# Tuning a minibinder against a bacterial acyl dehydratase

The binder covers an exposed strand edge on this bacterial acyl dehydratase, along with the helices and loops beside it. Its second strand pairs with that edge, and its second helix lies across the neighboring surface. All structures and outcomes here are computed, and none has been tested experimentally.

Target: MKKTDKAAHVLIGGGMHFEEFTLGYCFRTRGRTVTEADLVNFVNLAWFTEELFTNTEDREGMLLKGRVVPGALVYSFAEGLLMPSMQDTGMAFLGAEIKIPASTCVGDTIHVECEVIMVRPSSKPGRGVVQTMNQVVNQKGDVVLTYNPTRLIKARS

Starting binder: SSEWDRFVRRLQALARRYGAQFEASDDGGNLSMKIRFDEESTTLSSSETVALITLLLQAAERFRR

Predicted complex (target, then binder):
């Protein structure tokens, strides 16, 4: 038996369309805390077994509360935090320059602050090109990663 | 260094197979990475692109240490 074909259930949670990214527009994400489980899962999945990331000993007491996480983990979390802004509208990632000016440790909470620095129409209709300047910021206000992604974003029209 | 330059060239060759132009520099311990895909020919999904960038960044981070 088929469900009725009424459009009774509206899909929610869609992202921003191209026309909503205007030059100079600033937005930010919610925060996410990096846990030890996140670090362990990331390192094991990526086969990234460097002692810095897997050894909990330090030279002063074999304790590690400030375990450093890979910049790649921070980048991945930043993209995940931004996903709601582009749900169903993010069509392609076209490039970025990524810099890691500071470390992130287990226990840090990060969020992403973004400013639209370039918009242009795409060569094809129904979409546009958006570039933002992104700063990943921790609970102390430190910038731990920057990148300027250029993305292809779906237009409303 | 010549070892860093050779490493980056190998990553550049790998990235080109997936339609990407890749650059990396390590200026006094400050890693910088650039990657660009062609708007007209890119076939990777957003999640695939995130995965590729993550792996390239991991490789660069590991080598410079």
């Amino acid at each position: 038996m088929k469900k009725t074909d009424k459009a009774a259930h509206v899909l929610i949670g869609g992202g921003m369309h191209f026309e909503e990214f205007t030059l100079g527009y600033c937005f930010r994400t919610r925060g996410r805390t990096v846990t030890e489980a996140d670090l362990v899962n990331f390192v094991n999945l990526a086969w990234f077994t460097e002692e810095l990331f897997t050894n909990t000993e330090d030279r002063e007491g074999m304790l590690l509360k400030g375990r450093v996480v890979p910049g790649a983990l921070v980048y991945s979390f930043a993209e995940g935090l931004l996903m709601p802004s582009m749900q169903d509208t993010g069509m392609a990632f076209l490039g970025a320059e990524i810099k890691i000016p500071a470390s992130t440790c287990v226990g840090d909470t990060i969020h992403v602050e973004c400013e639209v620095i370039m918009v242009r129409p795409s060569s094809k209709p129904g979409r546009g090109v958006v570039q933002t300047m992104n700063q990943v910021v921790n609970q102390k206000g430190d910038v731990v990663l920057t990148y300027n992604p250029t993305r292809l974003i779906k237009a409303r029209s | 260094s010549s070892e860093w330059d050779r490493f980056v060239r190998r990553l550049q060759a790998l990235a080109r197979r997936y339609g990407a132009q890749f650059e990396a520099s390590d200026d006094g311990g400050n890693l910088s990475m650039k990657i660009r895909f062609d708007e007209e020919s890119t076939t990777l999904s957003s999640s695939e692109t995130v995965a590729l960038i993550t792996l390239l960044l991991q490789a660069a981070e590991r080598f410079r240490r």

Mutations are always in the binder, and each variant is compared with its parent, the best design so far.

## The strand and the end of the helix

R36→P/R62→I is predicted to reduce affinity sharply. No reliable pose emerges. R36 only grazes the target, but proline lacks a backbone NH and could disrupt the pairing strand. Losing R62's packing against target F48 and E50 may also contribute.

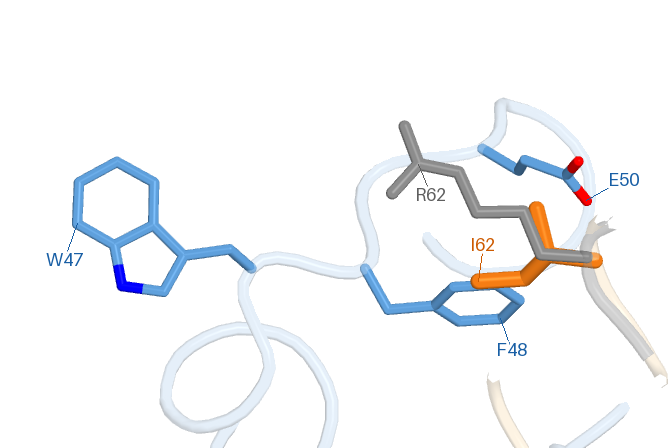
R62→I near target W47, F48 and E50, with the old side chain gray, the new one orange and target residues blue. Dashes in these pictures mark polar contacts in a single prediction; the text follows the consensus of the predictions, so the two can differ.

Introducing L31→V/R65→H leaves predicted affinity about the same. Either residue at 31 just brushes target I98, K99 and I100, and histidine gives up only a faint contact with target E50. The starting design remains the parent.

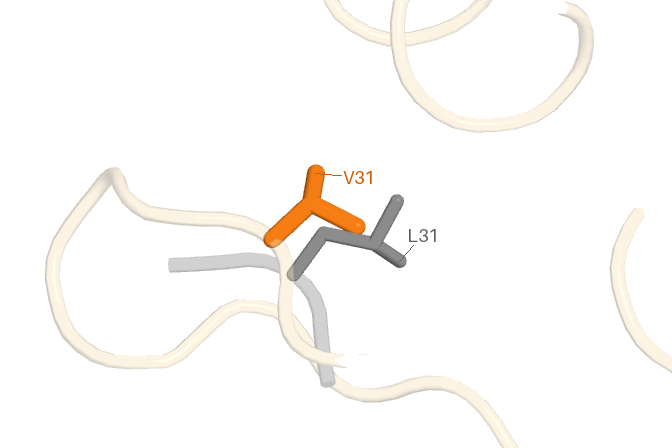
L31→V, with no target residue close enough to draw.

L31→M/E40→K is predicted to bind more weakly than the parent. Position 31 stays peripheral, while lysine loses E40's hydrogen bond to target S123 and salt bridge to target K124. Putting a positive charge near that lysine is the likelier problem.

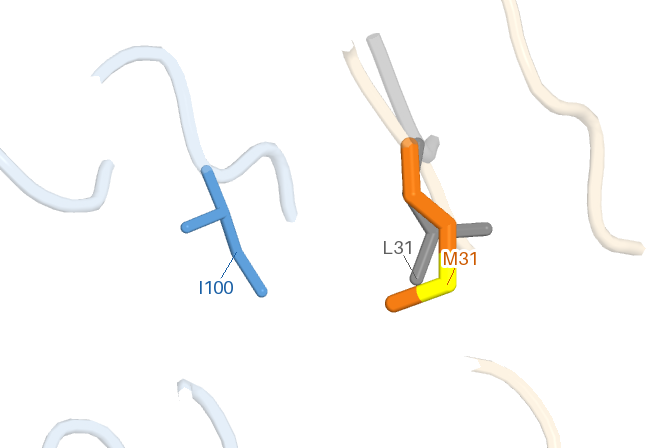
L31→M beside target I100.

## The loop and the helix face

Here E39→I/T54→Q lowers predicted binding substantially. Isoleucine still packs on target L94 but cannot reproduce E39's salt bridge to R120 or hydrogen bonds to S122 and S123. Glutamine trades T54's packing on target F42 and A72 for a hydrogen bond to S76. Neighboring contacts disappear too, suggesting a wider disturbance.

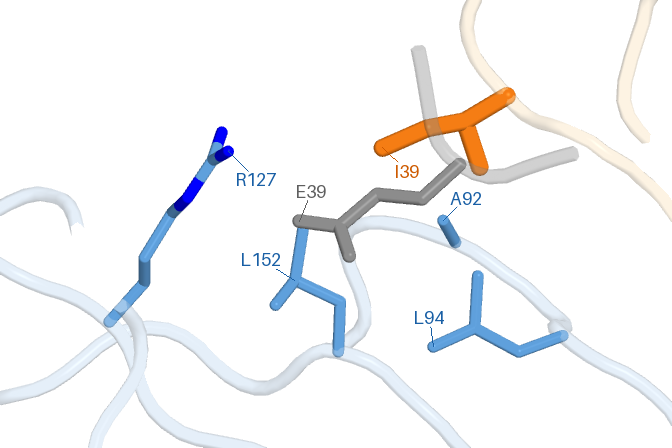
E39→I near target A92, L94, R127 and L152, with the old binder laid onto the new pose.

In the modelled complex, E39→S/Q58→W binds about as well as the parent. Serine also gives up E39's polar contacts, but binder E40 now engages target R120 and S122, which may compensate. Tryptophan packs on target A46 in place of Q58's partners F42, F48 and A72. Neither mutation is kept.

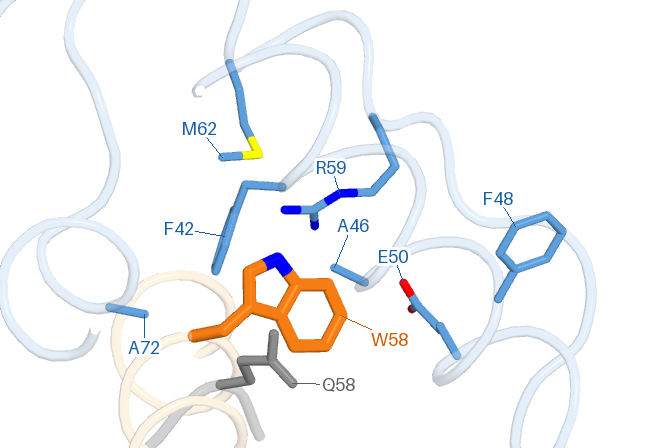
Q58→W among target F42, A46, F48, E50 and A72.

I35→F/R62→L is a probable impairment. Phenylalanine keeps the backbone hydrogen bond to target A96 and adds packing on I98, while leucine still packs on target F48 and E50. These contacts don't explain the drop, though crowding at 35 or losing the charge at 62 could.

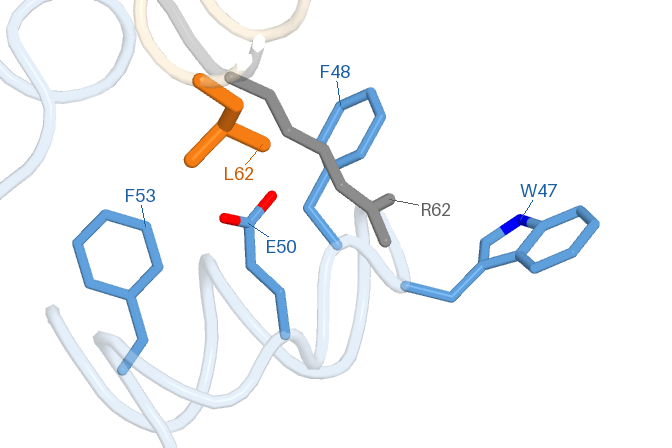
R62→L beside target W47, F48, E50 and F53.

I35→V/L57→M is predicted to enhance affinity. Valine preserves the backbone bond to target A96. Methionine keeps L57's packing on target A72 and Y75 but reaches I98 instead of I100. Its flexible chain may fit this hydrophobic patch better, although the two mutations cannot be separated. This becomes the parent.

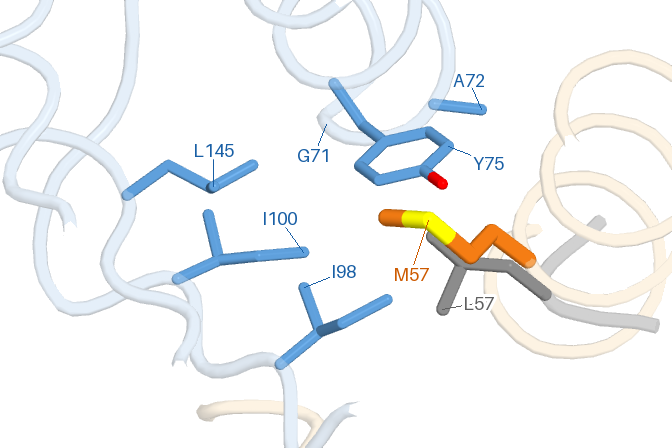
L57→M among target G71, A72, Y75, I98, I100 and L145.

Introducing E40→K/F63→V greatly decreases predicted affinity. The model cannot settle on a pose. Lysine again replaces an acid that hydrogen bonds to target S123. F63 has no stable target contact, so shrinking it may instead harm the binder's own packing.

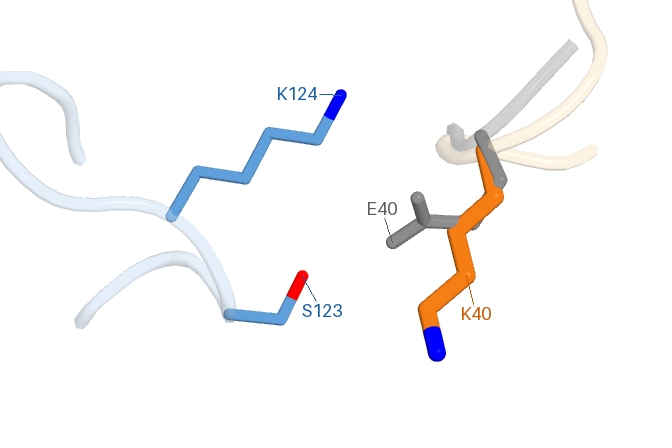
E40→K near target S123 and K124.

R10→Y/Q58→V is expected to bind less tightly than the parent. Position 10 stays off the interface. Valine retains Q58's current partners, target F42 and A46, and adds F48, while binder T54 loses target A72. The contacts offer no clear cause, but valine's branched side chain is generally a poor fit for helices.

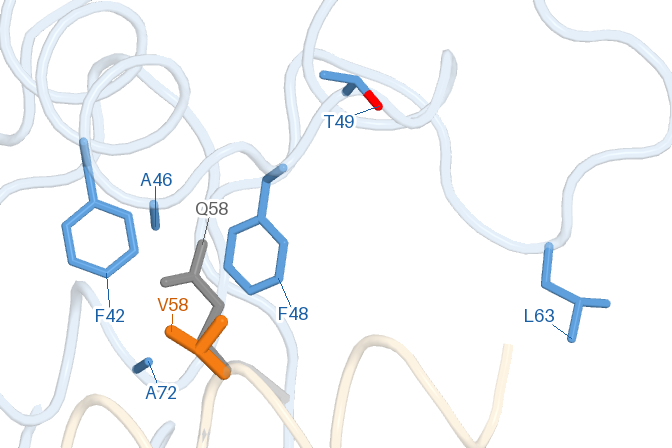
Q58→V among target F42, A46, F48, T49, L63 and A72.

## Polar contacts around the rim

Here E39→D/R62→K lowers predicted binding. Lysine forms a salt bridge with target E50, which R62 only skims in this parent. Aspartate, however, loses the links to target R120 and S122 and hardly reaches L94. It has the same charge as glutamate but is apparently too short.

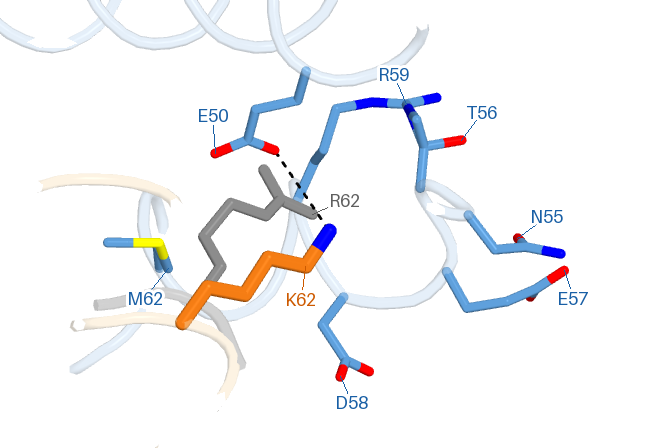
R62→K near target E50, N55, E57, D58 and R59.

In the modelled complex, V35→L/E61→N binds far less favorably than the parent. Leucine keeps the backbone bond to target A96. E61 packs on target P70 and G71 and hydrogen bonds to the backbone of G71 and A72, whereas asparagine holds none of these contacts. Exposed NH groups at the start of a helix welcome a carboxylate, so the shorter, neutral residue is the main suspect.

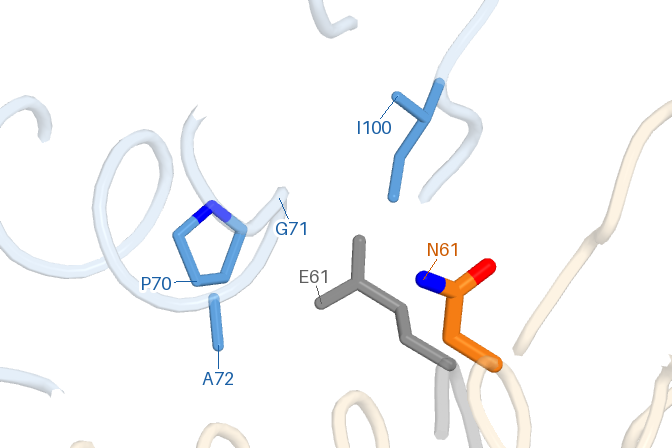
E61→N beside target P70, G71, A72 and I100.

E39→K/F63→T is probably a major impairment. Lysine reverses the charge facing target R120, losing that salt bridge and the hydrogen bond to S122, and binder E40 lets go of target S123. Position 63 still has no lasting target contact, so any additional cost there may come through the fold.

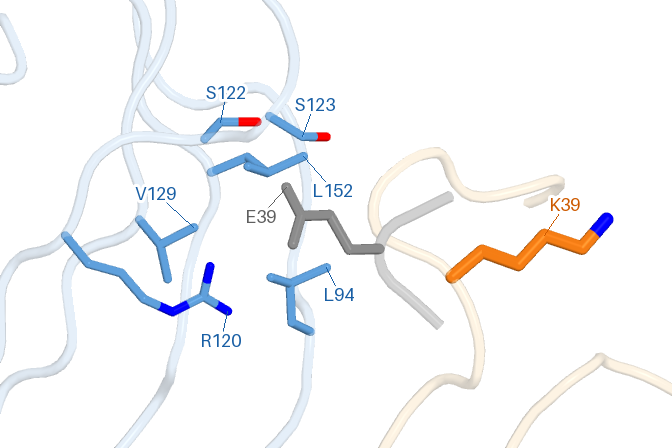
E39→K among target L94, R120, S122, S123, V129 and L152.

## The strand edge and the packing beside it

N30→R/T42→Q is predicted to be an affinity-enhancing change. Neither residue at 30 engages the target. T42 only grazes target A92 and L94, but the longer glutamine hydrogen bonds to the backbone of target F93 and packs on L94. That makes Q42 the likelier contributor, though it is never tested alone. Both mutations enter the new parent.

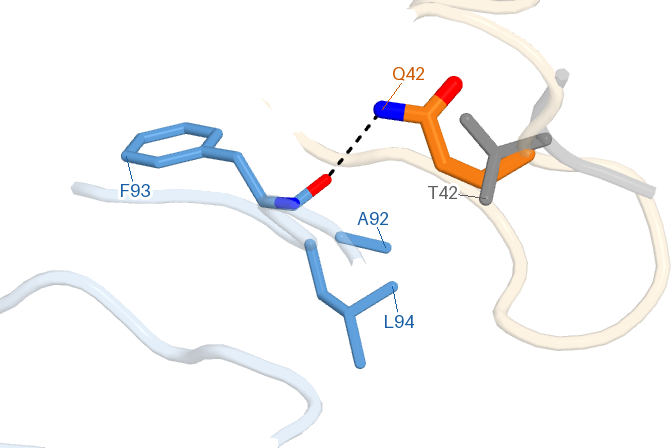
T42→Q beside target A92, F93 and L94.

Introducing F37→M/V50→A decreases predicted affinity by a wide margin. Methionine keeps F37's backbone bond to target L94 and its packing on F93 and L94, though without the rigid ring. Alanine loses V50's packing on target S76 and E79, and binder Q42 and Q58 each lose a packing contact. The smaller side chains may leave the interface underfilled.

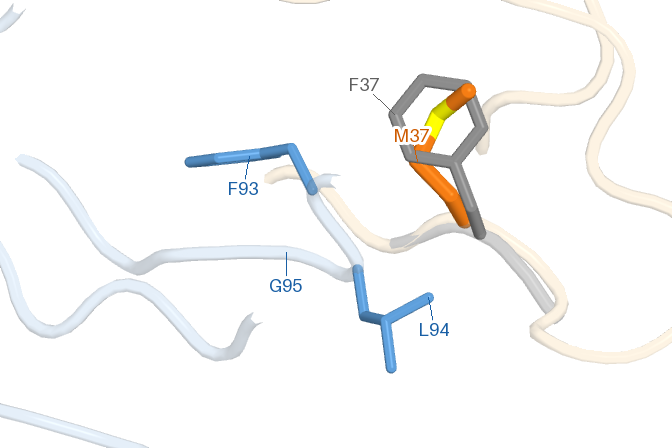
F37→M against target F93, L94 and G95.

Q58→W/R65→L is expected to bind on par with the parent. Tryptophan keeps target F42 and A46 and adds P70, while leucine drops R65's packing on target E50. The changes may offset each other or simply matter little, and the parent stays.

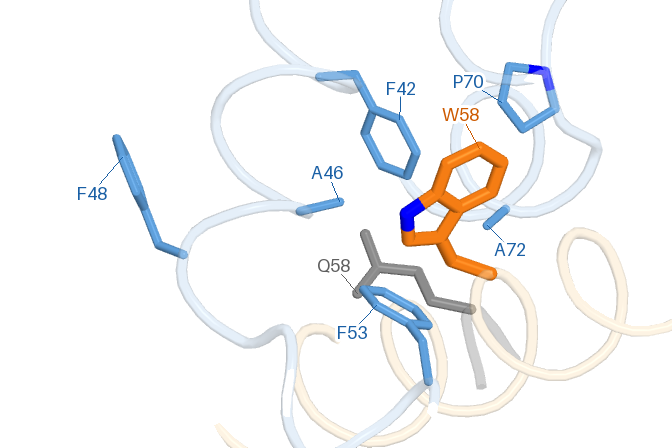
Q58→W among target F42, A46, F48, F53, P70 and A72.

Here E39→I/I53→F lowers predicted binding steeply. Isoleucine at 39 again holds only target L94, losing R120, S122 and L152, and binder E40 and Q42 lose their hydrogen bonds to the target. Phenylalanine adds target I98 to I53's partners Y75 and F93, but any benefit seems outweighed by the loosened loop.

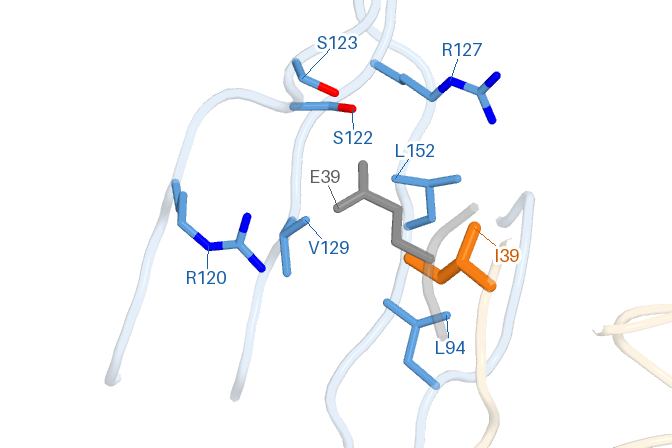
E39→I among target L94, R120, S122, S123, R127, V129 and L152.

## What this surface wants

The best design carries N30→R/I35→V/T42→Q/L57→M. It is predicted to bind far better than the starting design, with a confidently modelled interface.

Final binder: SSEWDRFVRRLQALARRYGAQFEASDDGGRLSMKVRFDEESQTLSSSETVALITLLMQAAERFRR

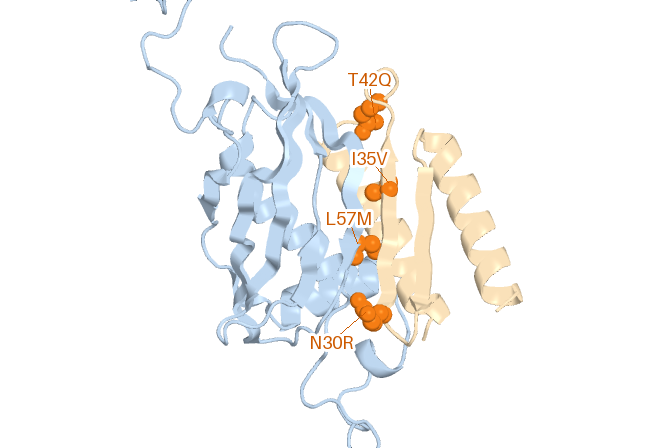
The final complex, with the target pale blue, the binder pale orange and side chains that differ from the start shown as orange spheres.

Since the mutations all come in pairs, preferences at single positions are inferences. The predictions favor an intact edge strand, with binder M33, V35 and F37 making backbone bonds to target I98, A96 and L94. Valine at 35 and phenylalanine at 37 suit it, and proline within the strand is best avoided.

Along the helix, they favor compact side chains at binder T49, V50, I53 and T54, which together cover target F42, A72, Y75, S76, E79 and F93. Flexible M57 extends that packing to target I98.

Around this center, the predictions favor polar side chains with enough reach: glutamate at 39 for target R120 and S122, glutamine at 42 for the target F93 backbone, and glutamate at 61 for the backbone of target G71 and A72. Keep E40 acidic too, since the only variant to lose E39 without a predicted cost has E40 taking over its partners.

Binder positions 31 and 65 look more forgiving, and 58 accepts tryptophan without a net gain. The predictions favor keeping R62 and F63, as every variant replacing either fares worse. Avoid lysine at 39 or 40, and be wary of trading the polar anchors for extra hydrophobic contact.